# Substitutions in a minibinder against a hydrogenase maturation protease

The binder covered a largely helical surface of a hydrogenase maturation protease from Desulfovibrionales, where exposed leucine and phenylalanine side chains lay among charged ones. All structures and outcomes described here were computed, and none was tested by experiment.

Target sequence: MDWSKMFNSRVVVFGCGNVLYADDGIGPALIAALEKDPDVPDDVALLDVGTSIRGLLFDMVLSDKLPERVVVVDAVTQSDREPGEIFEIDVDQMDPKKISDFTLHQFPTTNLLKELRDSTGIDLKILVVQSAYIPEAMEEGLSPTLQAKLPELMAKVKTYF

Starting binder, 64 residues: MKKMTKEEVREKLYGLDEKIEEIIEKLAESGDNDDDGEELIEELWDIVEKFVAILRKYFREKEQ

A model of the two together, with the target as the first chain:
Amino acid sequence: MDWSKMFNSRVVVFGCGNVLYADDGIGPALIAALEKDPDVPDDVALLDVGTSIRGLLFDMVLSDKLPERVVVVDAVTQSDREPGEIFEIDVDQMDPKKISDFTLHQFPTTNLLKELRDSTGIDLKILVVQSAYIPEAMEEGLSPTLQAKLPELMAKVKTYF
Amino acid sequence: MKKMTKEEVREKLYGLDEKIEEIIEKLAESGDNDDDGEELIEELWDIVEKFVAILRKYFREKEQ
């Protein structure tokens, strides 16, 4: 992982989640796939951040250079979404009291991302995929549903470049 | 009052992040609808407000 690229890129893509828990690994899986894609421009940083995005955000905003756009990709489990559904989160329309609709590693990160956008002018995109399966015990590998959606997710992320 | 240095801001943000991680671990153990869970959620919101305040102060001072 080339962390110095995060500080010198126009667009930074954060793939969030834990590869050891099935569909919670969709963010890292996306990053791995994009790293092999020759169409990704040199000024786009691709970062597999696992569950530890907040410290990287602090380092990014404290640097002398900020990206123009931050794209965060993660899995979600929302009661009104179909497994594999890809959608954007609008931080301006979020109800902060509906914490149970988000995974815990998203909750304080989303509020921080909103504040970073408001304080810095960074363009923020939060793109999520409705999980089909996230087990309680460790189980590597995306569900067939999310594996099938990976090319569509890659195409959508590339529209933010 | 003296402006915060980048290192002071970093230290404060990372310190609050450690508290967030601790709270998230406790929430995972206690379940979402527990009475203890409500207190932890309130504590988490207090920490988020501190994050926001630190960031706002830092960027306001940087523009001057």

The binder's first helix ran along target Arg54, Phe58 and Leu62, while its second lay against target Phe107, Pro108, Asn111 and Glu115. Each mutant was made from, and compared with, the best design so far, called the working design.

## E21V

Binder Glu21, in the first helix, formed a salt bridge with target Arg54. The prediction for E21V was a probably neutral change, and the working design stayed as it was.

Valine only grazed the arginine. The bridge may have been worth little, as is common for ion pairs that compete with water.

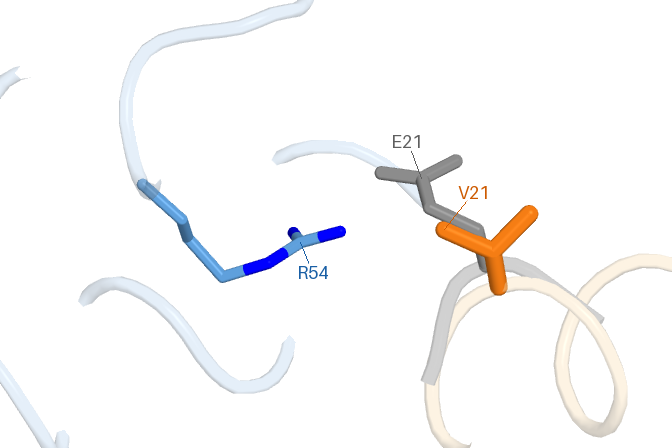
E21V beside target Arg54, with the old side chain in gray, the new one in orange and the target's residues in blue. Each close-up shows one of several predicted models, with close polar atoms joined by dashes; the discussion ignores those that don't recur across predictions.

## I41L

Binder Ile41, in the second helix, brushed target Ile99. The I41L mutant was predicted to bind neither more strongly nor more weakly than the working design, and was set aside.

Leucine found no lasting contact, but there had apparently been little to lose.

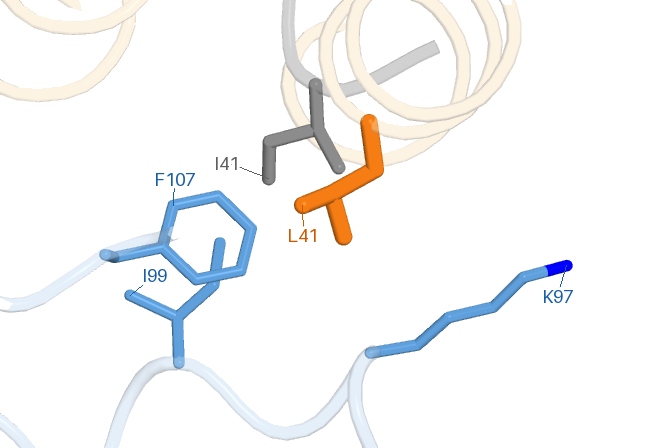
I41L with target Lys97, Ile99 and Phe107.

## D17N, G37R, W45I and V52N

In the first helix, binder Asp17 lay against target Arg54 and Phe58, forming a salt bridge with the arginine. In the second, Gly37 had no stable contact, Trp45 covered target Pro96, Phe107 and Asn111, and Val52 met target Glu115. With all four substituted, recognition was expected to improve, and this became the working design.

Asn17 kept both neighbors and hydrogen-bonded to Arg54, while Asn52 added a hydrogen bond to target Asn111. Ile45 retained only Pro96, and Arg37 skimmed target Leu104. Among other shifts, binder Ile24 moved from target Leu104 to His105, and binder Glu42 paired with target Lys97. The amides may have suited their polar partners, but no substitution could be credited alone.

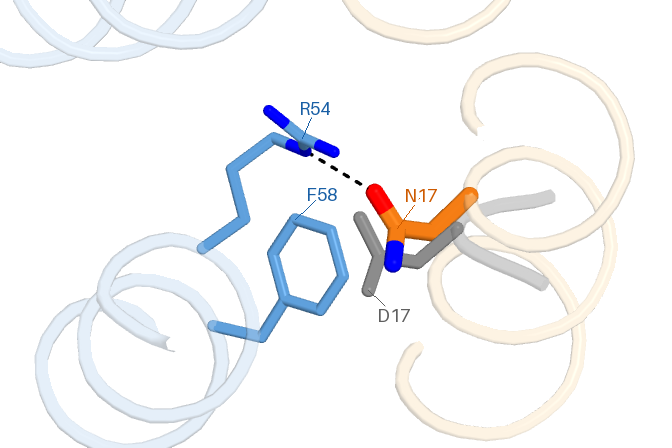
D17N with target Arg54 and Phe58.

## I20L and Y58F

Binder Ile20, in the first helix, rested on target Pro108, and binder Tyr58, in the second, on target Leu62. The computed verdict on the pair was a probably better binder, so both were carried forward.

Leu20 additionally reached target Arg54, and the binder's new Phe58 added target Val61, although the Glu42 salt bridge lapsed. Broader packing at either site could explain the gain.

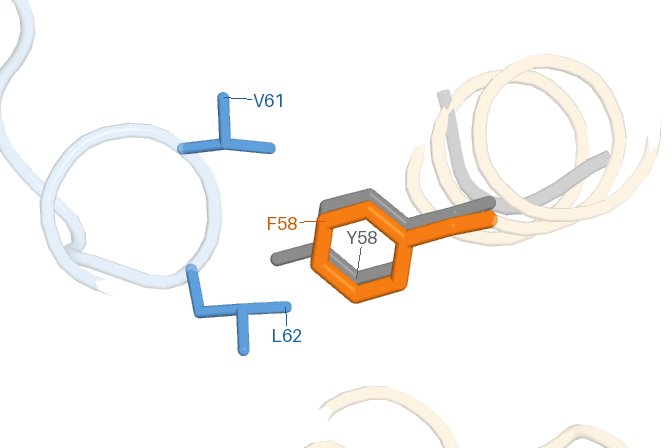
Binder Y58F with target Val61 and Leu62.

## R10K and L13F

In the first helix, binder Arg10 paired with target Asp59 and touched Leu62, while binder Leu13 lay on target Phe58. The double mutant was modelled as a weaker binder than the working design and was dropped.

Lys10 kept Leu62 but lost the salt bridge, and Phe13 still met target Phe58. Binder Tyr14 lost its hold on target Gly55, including a backbone hydrogen bond. Lysine's shorter reach or crowding by the new ring may have been responsible.

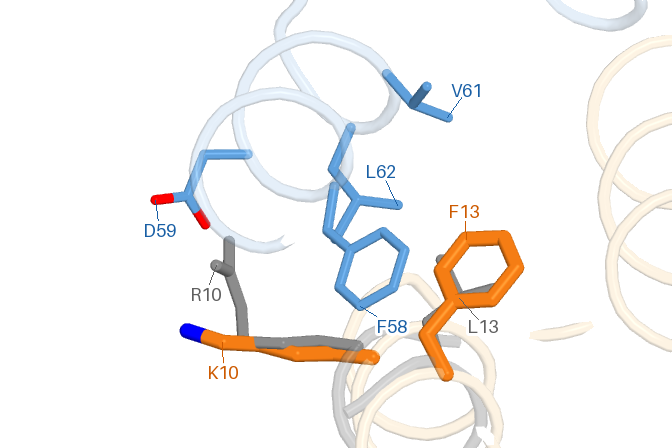
R10K and L13F with target Phe58, Asp59, Val61 and Leu62.

## K6T, L20V, R56L and F59Y

Binder Lys6, early in the first helix, bonded to the backbone of target Leu62 and paired with Asp64; binder Leu20 touched target Arg54 and Pro108. Late in the second helix, Arg56 paired with target Glu115, and Phe59 sat against target Val61, Ser119 and Thr120. Recognition was predicted to deteriorate with these substitutions, and none was kept.

Thr6 merely packed against Leu62, Val20 lost Arg54, and Leu56 left Glu115. Tyr59 gained a hydrogen bond to the backbone of Val61, which perhaps could not offset the lost salt bridges and packing.

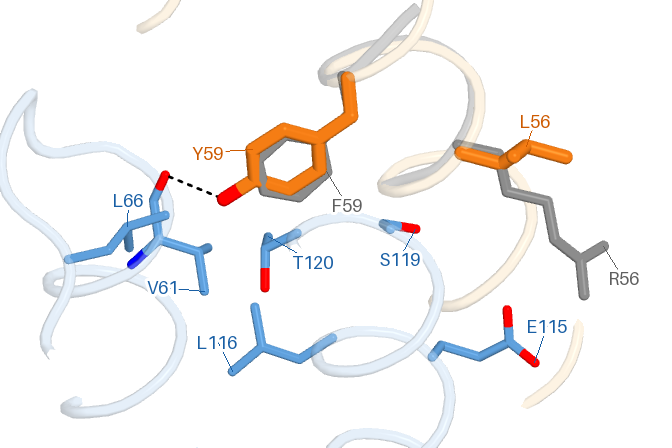
F59Y and R56L with target Val61, Glu115, Ser119, Thr120 and their neighbors.

## L20Y and L55R

Binder Leu20 lay against target Arg54 and Pro108, and binder Leu55, in the second helix, against target Leu112 and Glu115. The prediction was a probably far worse binder, and the working design stood.

The mutant could not be placed reliably on the target, so its contacts were unknown. A bulky ring at position 20 or a charge near the nonpolar Leu112 could each have disrupted the fit.

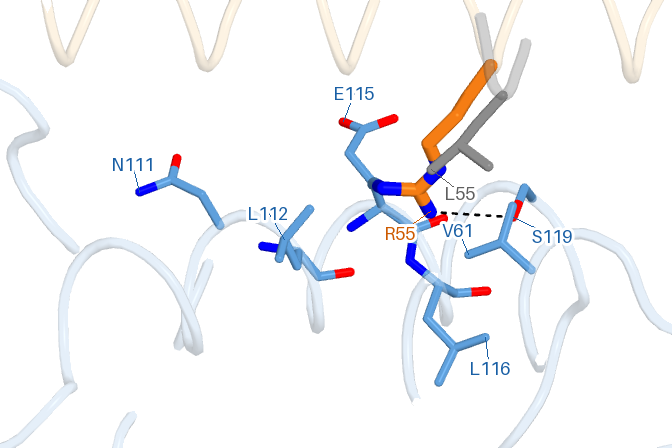
L55R with target Val61, Leu112, Glu115, Leu116 and their neighbors.

## L44M and R56E

In the second helix, binder Leu44 contacted target Phe107 and Pro108, and binder Arg56 paired with target Glu115. The mutant built with L44M and R56E was computed to bind neither more nor less strongly, and was not adopted.

Methionine kept the same partners. Glu56 put a negative charge beside Glu115 with no evident net penalty, suggesting that this bridge mattered little, unless methionine compensated.

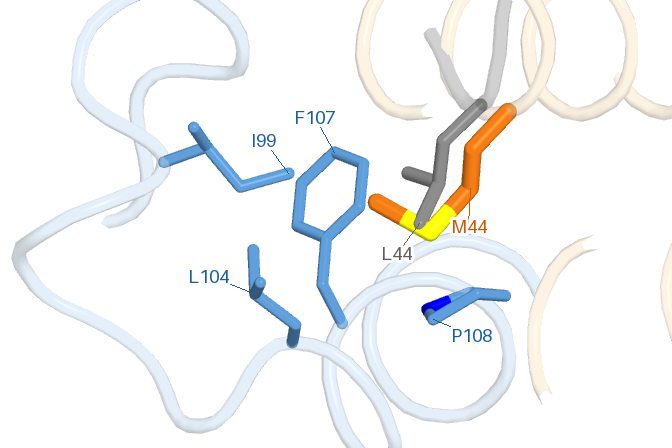
L44M with target Ile99, Leu104, Phe107 and Pro108.

## L44M and R56L

Binder Leu44, on target Phe107 and Pro108, again became methionine, while Arg56, the partner of target Glu115, became leucine. Recognition was expected to continue unaltered, and the working design was retained.

Met44 also reached target Leu104, and Leu56 scarcely met Glu115. Arg56 again looked dispensable, which suggested that the earlier setback involving R56L owed more to K6T, L20V or F59Y.

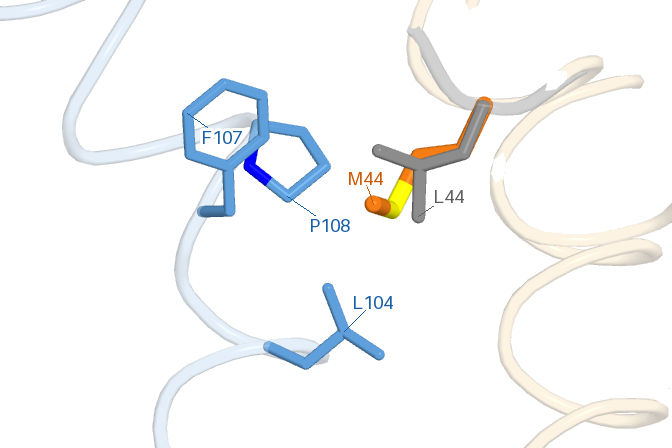
L44M with target Leu104, Phe107 and Pro108.

## L13A and I24V

In the first helix, binder Leu13 touched target Phe58, and binder Ile24 touched target His105. Shortening both gave what was, by prediction, probably a much worse binder, and it was discarded.

Both smaller residues kept their partners, but binder Asn17 lost target Phe58 and binder Leu44 lost target Pro108. The missing bulk may have supported neighboring contacts, although these changes hardly explained so large a drop.

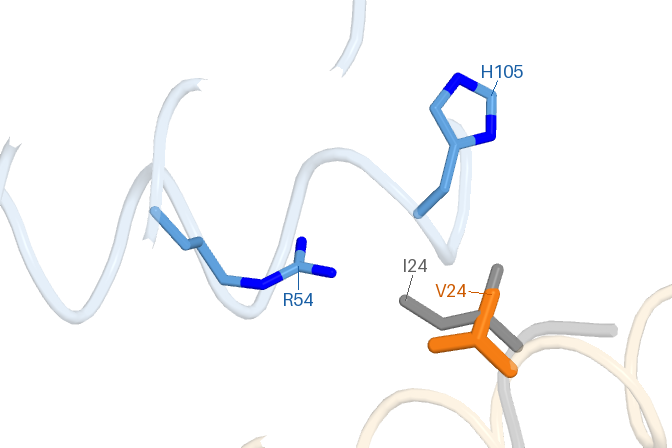
I24V with target Arg54 and His105.

## K6R

Binder Lys6 hydrogen-bonded to the backbone of target Leu62 and formed a salt bridge with Asp64. The K6R mutant was modelled as neither a stronger nor a weaker binder, so lysine stayed.

Arginine reproduced both interactions, suggesting that either long, positive side chain could serve.

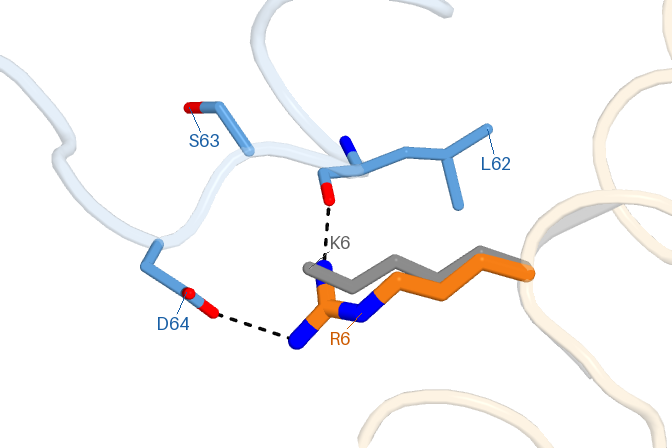
K6R with target Leu62, Ser63 and Asp64.

## F58H

Binder Phe58 lay against target Val61 and Leu62. With histidine in its place, recognition was predicted to improve, and F58H entered the working design.

His58 gave up Leu62 but packed against Val61 and hydrogen-bonded to its backbone. Binder Leu55 also reached Val61, while binder Tyr14 lost its bond to target Gly55. The smaller ring probably placed a polar atom where neither phenylalanine nor the earlier tyrosine could.

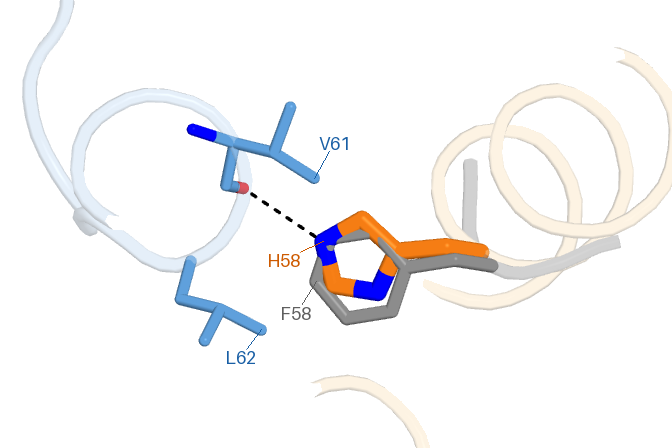
Binder F58H with target Val61 and Leu62.

## R37W

Binder Arg37, early in the second helix, only brushed target Leu104. R37W was computed to be a probably neutral change and was left behind.

Tryptophan packed against target Ile99 and Leu104, so added contact here apparently did not ensure a gain.

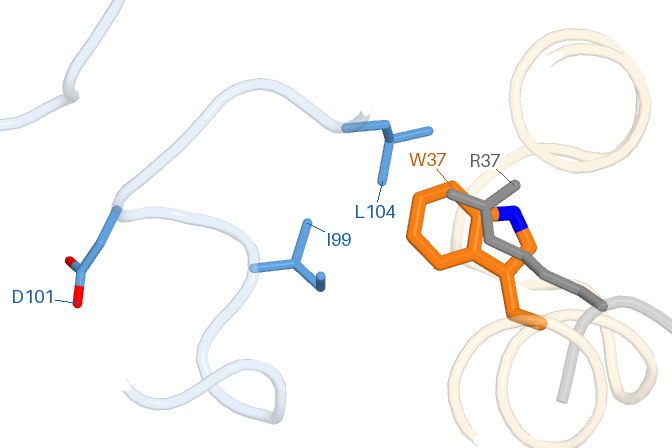
R37W with target Ile99, Asp101 and Leu104.

## I24L and A28D

Toward the end of the first helix, binder Ile24 touched target His105, while binder Ala28 had no regular partner. The mutant built with both substitutions was the stronger predicted binder and became the working design.

Leu24 stayed on His105, Asp28 hydrogen-bonded to that histidine, and binder Ile41 gained target Leu104. The new bond or the adjusted packing may have helped; their effects were not separated.

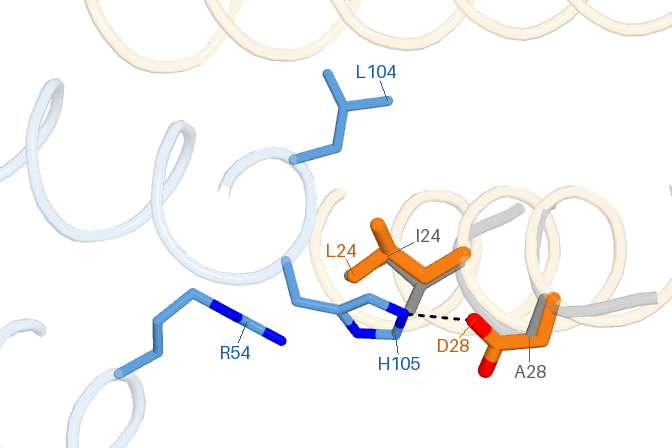
I24L and A28D with target Arg54, Leu104 and His105.

## L20I, V48S, F51V and L55V

Binder Leu20 touched target Arg54 and Pro108. Along the second helix, Val48 met target Phe107, Pro108 and Asn111; Phe51 met target Phe58 and Leu112; and Leu55 met target Val61, Leu112 and Glu115. With all four replaced, recognition was expected to improve, and the set was carried forward.

Each position lost contact: Ile20 kept Pro108, Ser48 kept Phe107, Val51 only grazed its partners, and Val55 lost Leu112. However, binder Asn52 now packed against target Asn111 and shifted its hydrogen bond to that residue's backbone, and binder Phe59 reached target Leu66. Smaller side chains may have let the second helix settle more favorably.

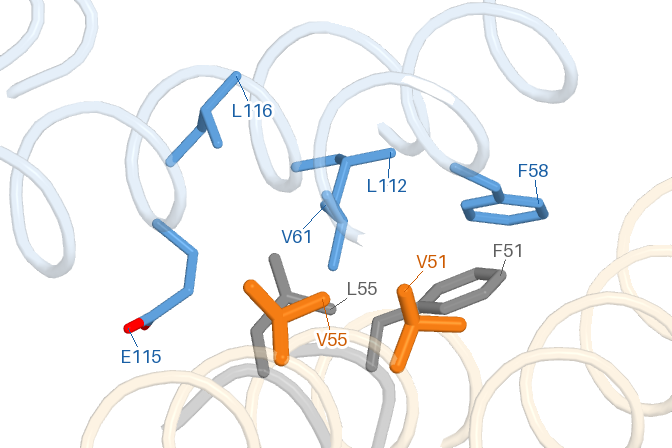
L55V and F51V with target Phe58, Val61, Leu112, Glu115 and Leu116.

## D32H, E38Y, E42D and S48D

Binder Asp32, in the loop, sat near the like charge of target Asp101. In the second helix, Glu38 had no persistent contact, Glu42 was again paired with target Lys97, and Ser48 touched target Phe107. The prediction for this mutant was a probably worse binder, and it was not kept.

His32 and Tyr38 made no lasting contact, and the shorter Asp42 lost the salt bridge. Asp48 met target Pro108 and bonded to Asn111, while binder Asn52 lost Asn111 and binder Phe59 lost target Leu66. Competition for Asn111 may have undone the previous arrangement, though the lost bridge could also have contributed.

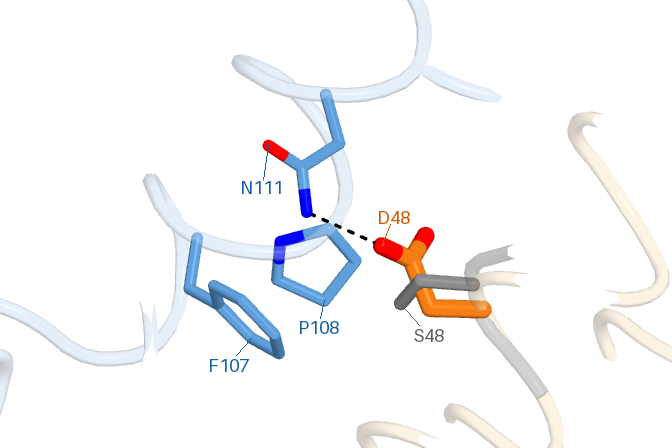
S48D with target Phe107, Pro108 and Asn111.

## The final design

The best design carried D17N, I24L, A28D, G37R, W45I, V48S, F51V, V52N, L55V and Y58H, with position 20 back at isoleucine. It was predicted to bind far better than the starting design, with a confidently modelled interface.

Final sequence: MKKMTKEEVREKLYGLNEKIEEILEKLDESGDNDDDREELIEELIDISEKVNAIVRKHFREKEQ

In this final model, binder Arg37 paired with target Asp101 and binder Tyr14 again bonded to target Gly55. The bond from binder Asp28 to target His105 did not appear, leaving its importance uncertain.

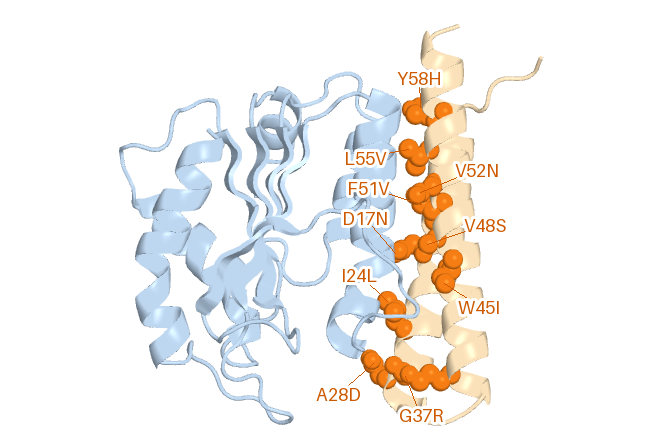
The final complex, with the target in pale blue, the binder in pale orange and side chains that differ from the start as orange spheres.

## What this target wants from a binder

The predictions favored nonpolar cover for the target's exposed patches: binder Val9 on target Leu62, Leu13 and Tyr14 on target Phe58, isoleucine or leucine at positions 20 and 24 on target Pro108 and His105, leucine or methionine at 44 near target Pro108, and Phe59 beside target Val61 and Leu66.

Around these, they favored neutral hydrogen-bonding groups: Asn17 for target Arg54, Asn52 for target Asn111, and His58 for the backbone of target Val61. The preferred designs also kept a long positive side chain at position 6 for target Asp64 and arginine at 10 for target Asp59. Small residues at 48, 51 and 55 did well as a group, whereas salt bridges from 21 and 56 seemed optional.

The changes to avoid were all seen in combination, so each remained only a suspect. The predictions disfavored trimming positions 13 and 24 together, placing aromatic rings at 13 or 20, introducing aspartate at 48 or arginine at 55, and shortening the side chains that reached target Asp59 and Asp64.